# Fitting a helical minibinder to an IS110 transposase

A protein surface that mixes nonpolar side chains with charged and hydrogen-bonding groups poses a double problem: a binder must match its shape closely enough to displace water, yet compensate any polar group it buries. The surface considered here belongs to an IS110 family transposase from Rickettsieae, possibly a single domain of it, and the binder is a 90-residue miniprotein.

Target sequence: MSKPILGVDVSKLDLSIALLVDKKYYQTKIDNNQQGFKMFVRWLEKHDVTKVAACMEATGSYGKSFADFLYNNGHEVSVVNPSCINAFAKNVNSG

Starting binder: MSERERISRELGEIARRAVRIFSKSPKPSYREQAEALFEAAGDFTREVIAGFLIFARRLKLEAESPSYSEAERRELRSLGRRVEELLREL

Predicted complex (target, then binder):
């Protein structure tokens, strides 16, 4: 059983969320505020998920509240720069 | 060729096609992400997988944009579904 992976596409007013769990793909959109974060918890429960490995881009400040929320609720959180994705792939090849 | 190497090659090809299609996008970050994913498709870290999860959603959302021809919209939807299928095979 692999750990569920969460991709988060951040904007000022909302968060577009994609979840990969046990060969299943789910997606939703929530408000970028505490009410939306509560809806996210219910959404994870609906899919029988308690803990995810989440990734979102480091650009701007709009993702910080959700990143903090995820971290404080026991999830793994990676905040990544698009350039780090490219450098990460190159570093693996240099190996 | 291993199953992961095949999936990597297909995802990379989709990302490369998306770079061309997204040149018309009013959202330059979409093309930029597709470029990054094309470069990263050889290694399925959690970060790369998460990137492709969002990419699949972006492909399908972009298919609703009036910036594209009907043929391009059809291709975008097809590519988005294919990314979802490939991710589920990992």
């Amino acid at each position: 059983m692999s750990k569920p992976i969460l991709g988060v596409d951040v904007s000022k007013l909302d968060l577009s969320i994609a979840l990969l769990v046990d060969k299943k793909y789910y997606q939703t959109k929530i408000d970028n505020n505490q009410q939306g974060f509560k809806m996210f918890v219910r959404w994870l429960e609906k899919h029988d998920v308690t803990k995810v490995a989440a990734c979102m881009e480091a650009t701007g400040s709009y993702g910080k509240s959700f990143a903090d929320f995820l971290y404080n609720n026991g999830h793994e959180v990676s905040v990544v720069n698009p350039s780090c994705i490219n450098a990460f792939a190159k570093n693996v090849n240099s190996g | 060729m291993s199953e992961r190497e095949r999936i990597s090659r297909e995802l990379g090809e989709i990302a490369r096609r998306a770079v061309r299609i997204f040149s018309k996008s009013p959202k330059p970050s979409y093309r930029e992400q597709a470029e990054a994913l094309f470069e990263a498709a050889g290694d399925f870290t959690r970060e790369v997988i998460a990137g492709f999860l969002i990419f699949a959603r972006r492909l399908k959302l972009e298919a609703e944009s009036p910036s594209y021809s009907e043929a391009e919209r059809r291709e975008l939807r097809s590519l988005g579904r294919r990314v979802e299928e490939l991710l589920r095979e990992l």

All structures and binding outcomes here are computed estimates, and none has been measured.

At the start, binder helix 3 lies across the target's strands, helix 2 reaches the target helix bearing Asn86, and helix 4 meets the region around target Tyr25. Each trial mutates the best design so far, the incumbent, and is compared with it.

## The central helix and its flanks

Trial 1 makes E89D, and predicted binding is essentially unaffected. Binder Glu89, on helix 4, only grazes target Lys23, and the shorter aspartate has no lasting contact. A hydrogen bond appears between binder Lys60 and target Gln27 without evident benefit. The starting design remains the incumbent.

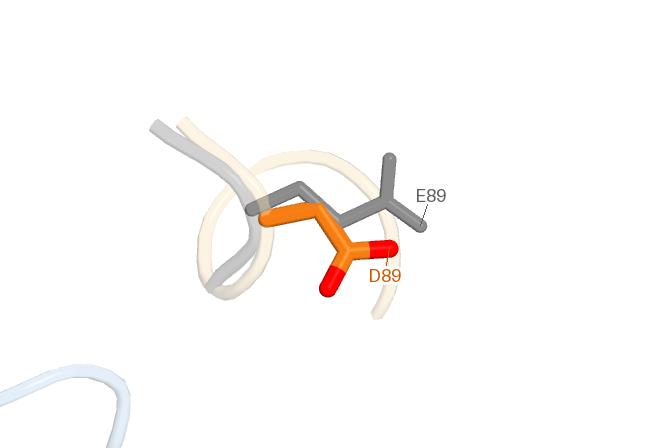
Binder mutation E89D, with the old side chain gray and the new one orange; target residues, blue in the close-ups, are too distant to appear here. Throughout, dashed lines are the polar contacts of just the one model drawn; the discussion ignores those that don't recur across predictions.

Once A36P is made in trial 2, the modelled interaction is undermined. Binder Ala36, on helix 2, brushes target Pro82 and Asn86, whereas the proline variant cannot be placed reliably on the target. Proline lacks the amide hydrogen used in helical hydrogen bonding, so it may distort helix 2.

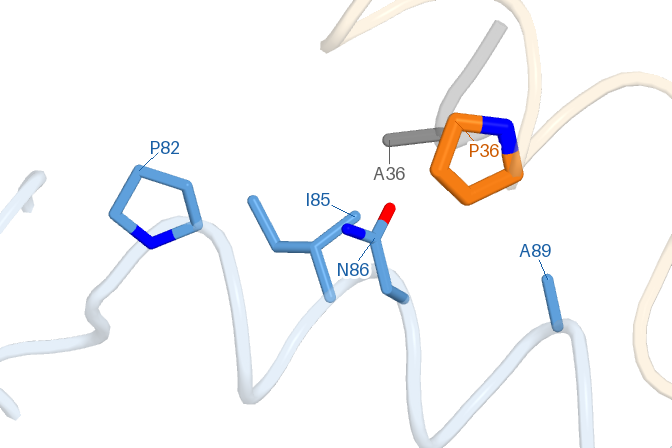
Binder mutation A36P beside target Pro82, Ile85 and Asn86.

In trial 3, L53F appears highly detrimental to predicted binding. Binder Leu53, on helix 3, nestles among target Ile5, Ala18, Leu20 and Tyr25. With phenylalanine, no convincing complex emerges. Both side chains are hydrophobic, which suggests that this patch selects for shape and accommodates a rigid ring poorly.

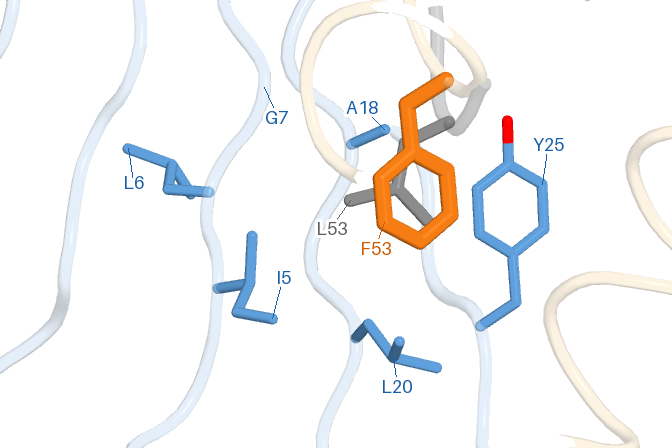
Binder mutation L53F among target Ile5, Ala18, Leu20 and Tyr25.

Trial 4 brings the mutation E35L, and the computed outcome is no appreciable change. Neither glutamate nor leucine at this helix 2 position holds a contact with the target in these models, consistent with the indifference to losing a charge.

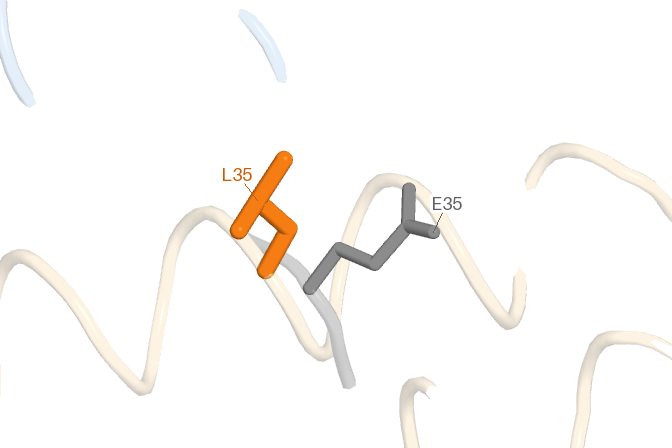
Binder mutation E35L, with no target residue near enough to draw.

Under the A50I+A56F+R58N variant of trial 5, interaction is expected to be strongly disfavoured. In the incumbent, binder Ala50 rests on target Cys55, binder Ala56 skims target Tyr25, and binder Arg58 forms a salt bridge with target Asp9. The variant has no dependable binding arrangement. Added bulk or the loss of the positive charge could be responsible, but the trial cannot separate them.

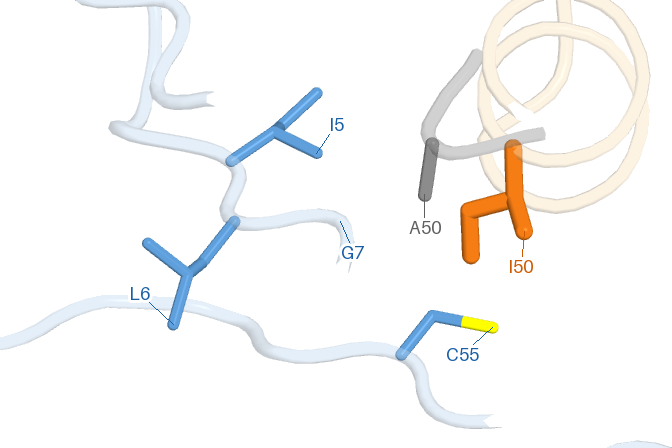
Binder mutation A50I near target Ile5, Gly7 and Cys55.

With I54A in trial 6, predicted binding suffers badly. Binder Ile54 covers target Gly7, Val8 and Asp9, and the alanine variant finds no well-defined position. Because glycine leaves a low spot on a strand, a substantial nonpolar side chain is probably needed to fill the space above it.

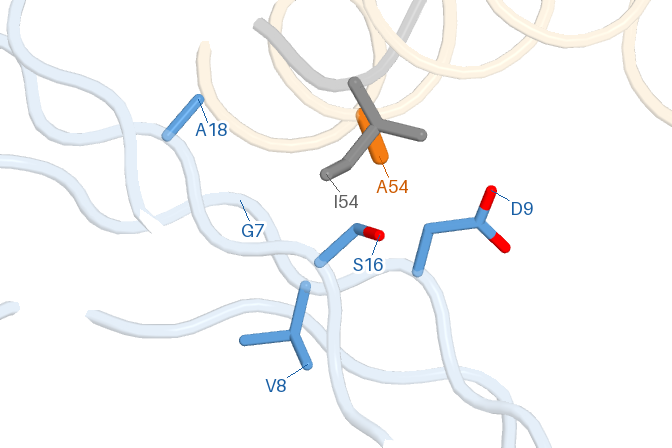
Binder mutation I54A over target Gly7, Val8 and Asp9.

Once A50D+E84A+L87F is introduced in trial 7, the computed interaction weakens. Binder Ala50 had met target Cys55, while on helix 4 Glu84 lay against target Tyr25 and Leu87 just reached target Leu20. The variant's placement is uncertain. Burying a carboxylate at position 50 is a plausible cost, although either helix 4 mutation may contribute.

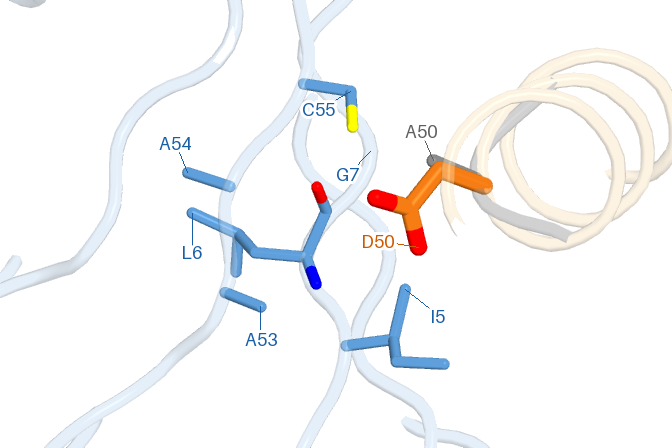
Binder mutation A50D near target Ile5, Ala53 and Cys55, with the variant superimposed on the incumbent's pose.

In trial 8, D43L+E47L+E84R appears detrimental to modelled binding. Binder Asp43 sits in a loop with no regular target partner, whereas binder Glu47 and Glu84 lean on target Cys55 and Tyr25, respectively. The variant yields no trustworthy complex, so the cause is unresolved. The starting design is still the incumbent.

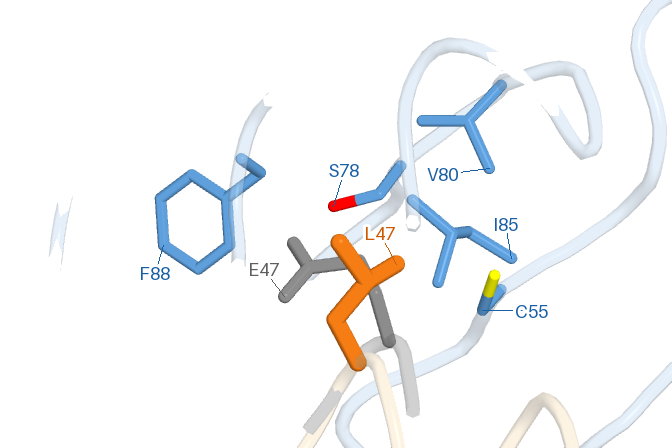
Binder mutation E47L near target Cys55, Ser78 and Val80.

## Around target Glu57 and the neighbouring strands

Trial 9 brings the mutation Q33S, and the predicted outcome is a large improvement. Binder Gln33, on helix 2, had no persistent contact. Serine hydrogen-bonds to target Glu57 and fits against target Pro82, while binder Ala36 settles onto target Ile85. The shorter side chain probably lets helix 2 sit closer while presenting a hydroxyl to the carboxylate. Q33S is carried forward.

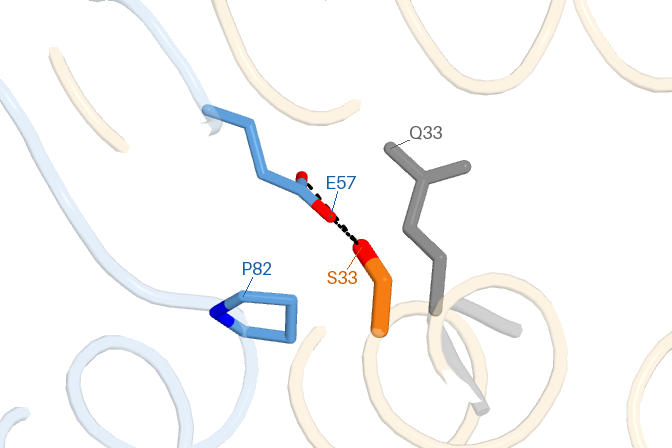
Binder mutation Q33S with target Glu57 and Pro82.

Under the R57M variant of trial 10, interaction is expected to be favoured. Binder Arg57, on helix 3, lay along target Ser16 and Gln27; methionine keeps those neighbours and adds target Ile17 and Ala18. A flexible, uncharged chain seems better suited to this partly nonpolar surface. Binder Glu47 also gains a hydrogen bond to target Ser78, and binder Leu53 reaches target Gly7. R57M joins the incumbent.

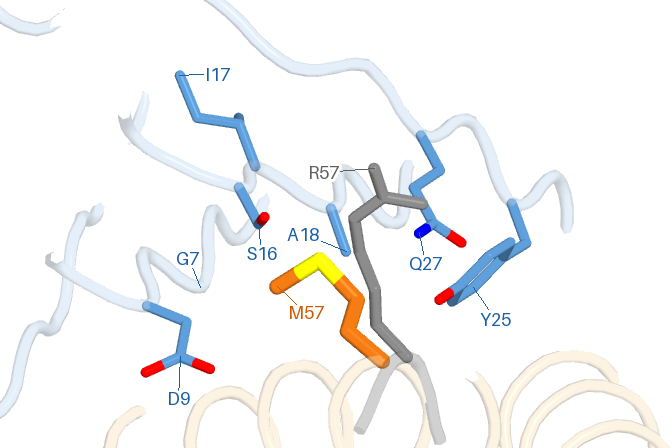
Binder mutation R57M beside target Ser16, Ile17, Ala18 and Gln27.

As for R58E in trial 11, computed binding suffers severely. In the incumbent, binder Arg58 forms salt bridges with target Asp9 and Glu57. Glutamate puts a negative charge beside those same carboxylates, presumably turning attraction into repulsion. Binder Glu47 loses its bond to target Ser78, and a new hydrogen bond from binder Tyr30 to target Asp9 does not compensate. Arg58 stays.

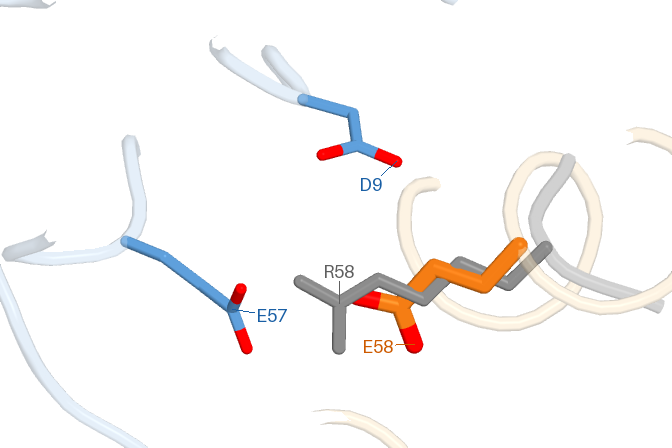
Binder mutation R58E facing target Asp9 and Glu57.

## The margins of the sheet

Once E84K is made in trial 12, the predicted interaction is strengthened. Lysine rests on target Tyr25 just as glutamate did, and a hydrogen bond from binder Lys60 to target Gln27 is lost, so the contacts do not explain the gain. Nor is a general preference for positive charge established, since arginine was tried here only within an unfavourable combination. E84K is kept.

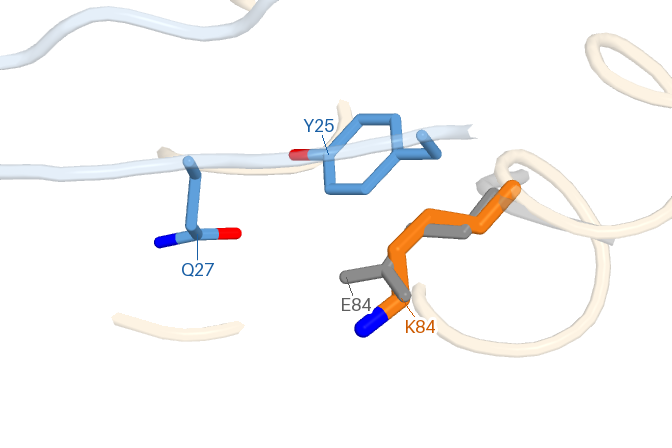
Binder mutation E84K beside target Tyr25 and Gln27.

In trial 13, R20Q+R46D+E62S appears beneficial to modelled binding. Binder positions 20 and 62 engage the target neither before nor after. Binder Arg46 touched target Ala53 and paired with target Glu76. Aspartate keeps the Ala53 contact, adds target Ile5 and forms a salt bridge with target Lys3, although it lies near the like charge of Glu76. This exchange may underlie the gain, but it is not tested alone. All three mutations pass into the incumbent.

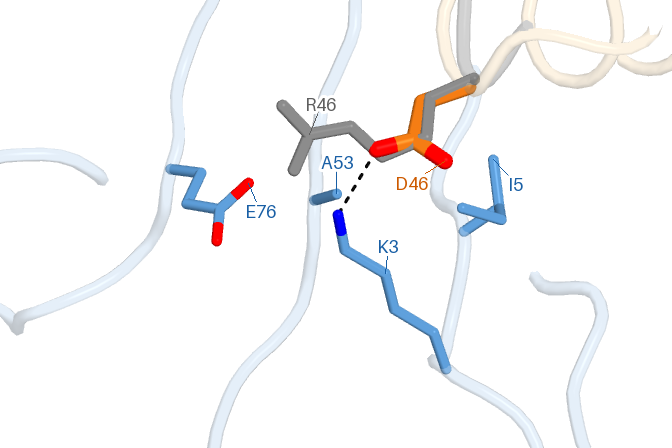
Binder mutation R46D among target Lys3, Ile5, Ala53 and Glu76.

## The target helix and the face of the sheet

Trial 14 brings S8A+A36Q+G51R, and the computed outcome is an improvement. Binder Ala36 lay against target Ile85; glutamine retains that contact and hydrogen-bonds to target Asn86 and the backbone of target Pro82. Binder Gly51 scarcely met the target, whereas arginine lies on target Cys55 and forms a salt bridge with target Glu57. Binder position 8 stays out of contact.

Elsewhere, binder Glu32 gains a hydrogen bond to target Ser83, while some packing is lost, including that of binder Leu53 on target Gly7. The new polar pairings plausibly help, though their shares are unknown. The whole set is retained.

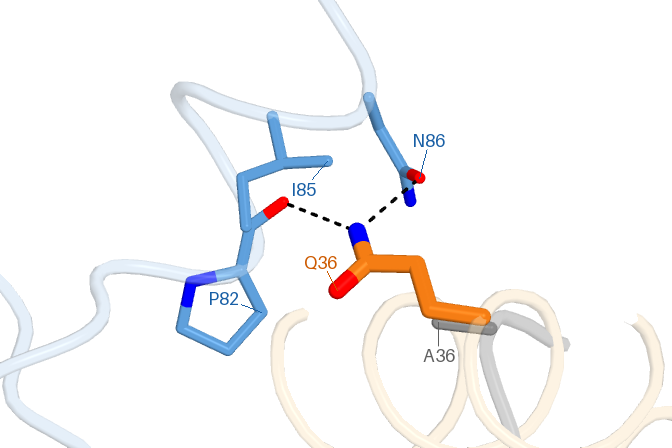
Binder mutation A36Q with target Pro82, Ile85 and Asn86.

Under the E35R+D46H+L53M variant of trial 15, interaction is predicted to be heavily disfavoured. Binder Glu35 by now hydrogen-bonds to target Asn86, and arginine gives up that bond. Binder His46 preserves the local packing but loses the salt bridge to target Lys3. Binder Met53 still occupies the hydrophobic patch and even makes a backbone hydrogen bond to target Tyr25. Lost polar pairings, a poorer fit than leucine's, or both may be responsible. The incumbent stands.

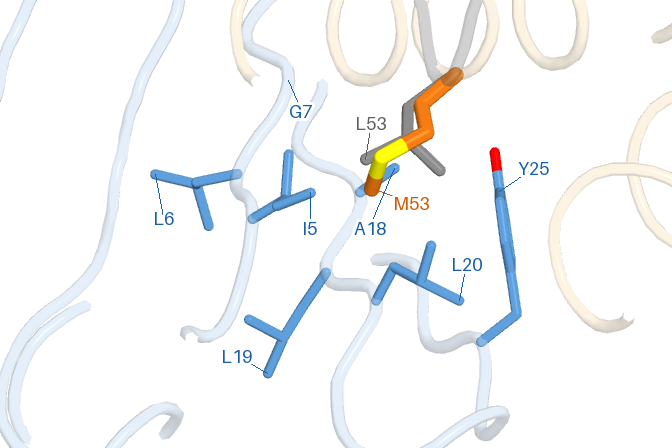
Binder mutation L53M among target Ile5, Ala18, Leu19, Leu20 and Tyr25.

With Q36F+M57T+L87F in trial 16, predicted binding suffers. Binder Phe36 cannot reproduce glutamine's hydrogen bonds and disengages, while nearby Glu32 and Ser33 lose contacts with the target helix. Binder Thr57 hydrogen-bonds to target Tyr25 but no longer covers target Ser16, Ile17 and Ala18. Binder Phe87 meets target Leu20 and Tyr25 more fully than leucine did, yet the combined losses seem to outweigh any gain. None of these mutations is kept.

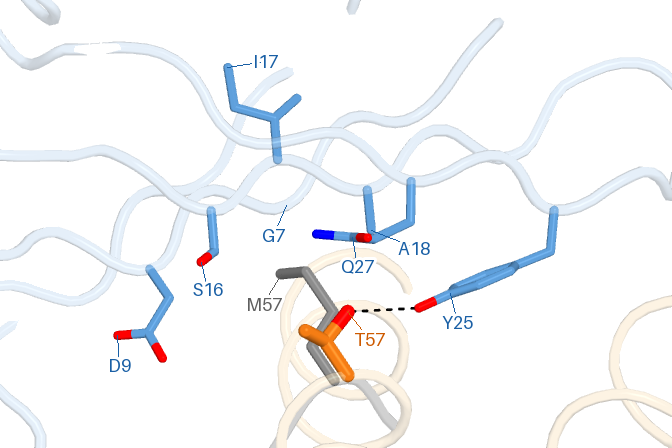
Binder mutation M57T near target Ser16, Ala18, Tyr25 and Gln27.

## The interface as a whole

The best design is that of trial 14, which carries S8A+R20Q+Q33S+A36Q+R46D+G51R+R57M+E62S+E84K. It is predicted to bind far better than the start, and its interface is modelled with confidence.

Final binder: MSERERIARELGEIARRAVQIFSKSPKPSYRESAEQLFEAAGDFTDEVIARFLIFAMRLKLSAESPSYSEAERRELRSLGRRVKELLREL

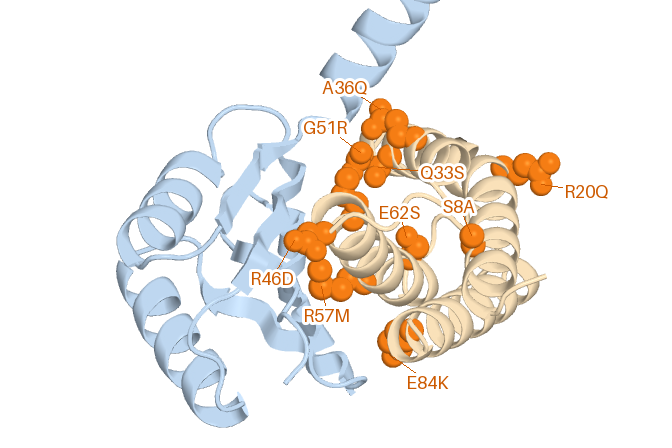
The final complex, with the target pale blue, the binder pale orange and the side chains that differ from the start shown as orange spheres.

The predictions favour a closely fitted nonpolar face on binder helix 3: leucine at 53, isoleucine at 54 and methionine at 57, supported by Ile49 and a small Ala50. Beside it, they favour arginine at 58 opposite target Asp9 and Glu57, a small hydrogen-bonding serine at 33, and lysine at 84 against target Tyr25. Binder Gln36, Asp46 and Arg51 supply polar partners for target Asn86, Lys3 and Glu57, respectively, though their support comes only from combined mutations.

The same predictions argue against an aromatic ring at binder position 53, truncation at 54, negative charge at 58 and proline at 36. Less certainly, they discourage bulk or charge at 50 and the removal of established polar contacts at 35, 36 and 46.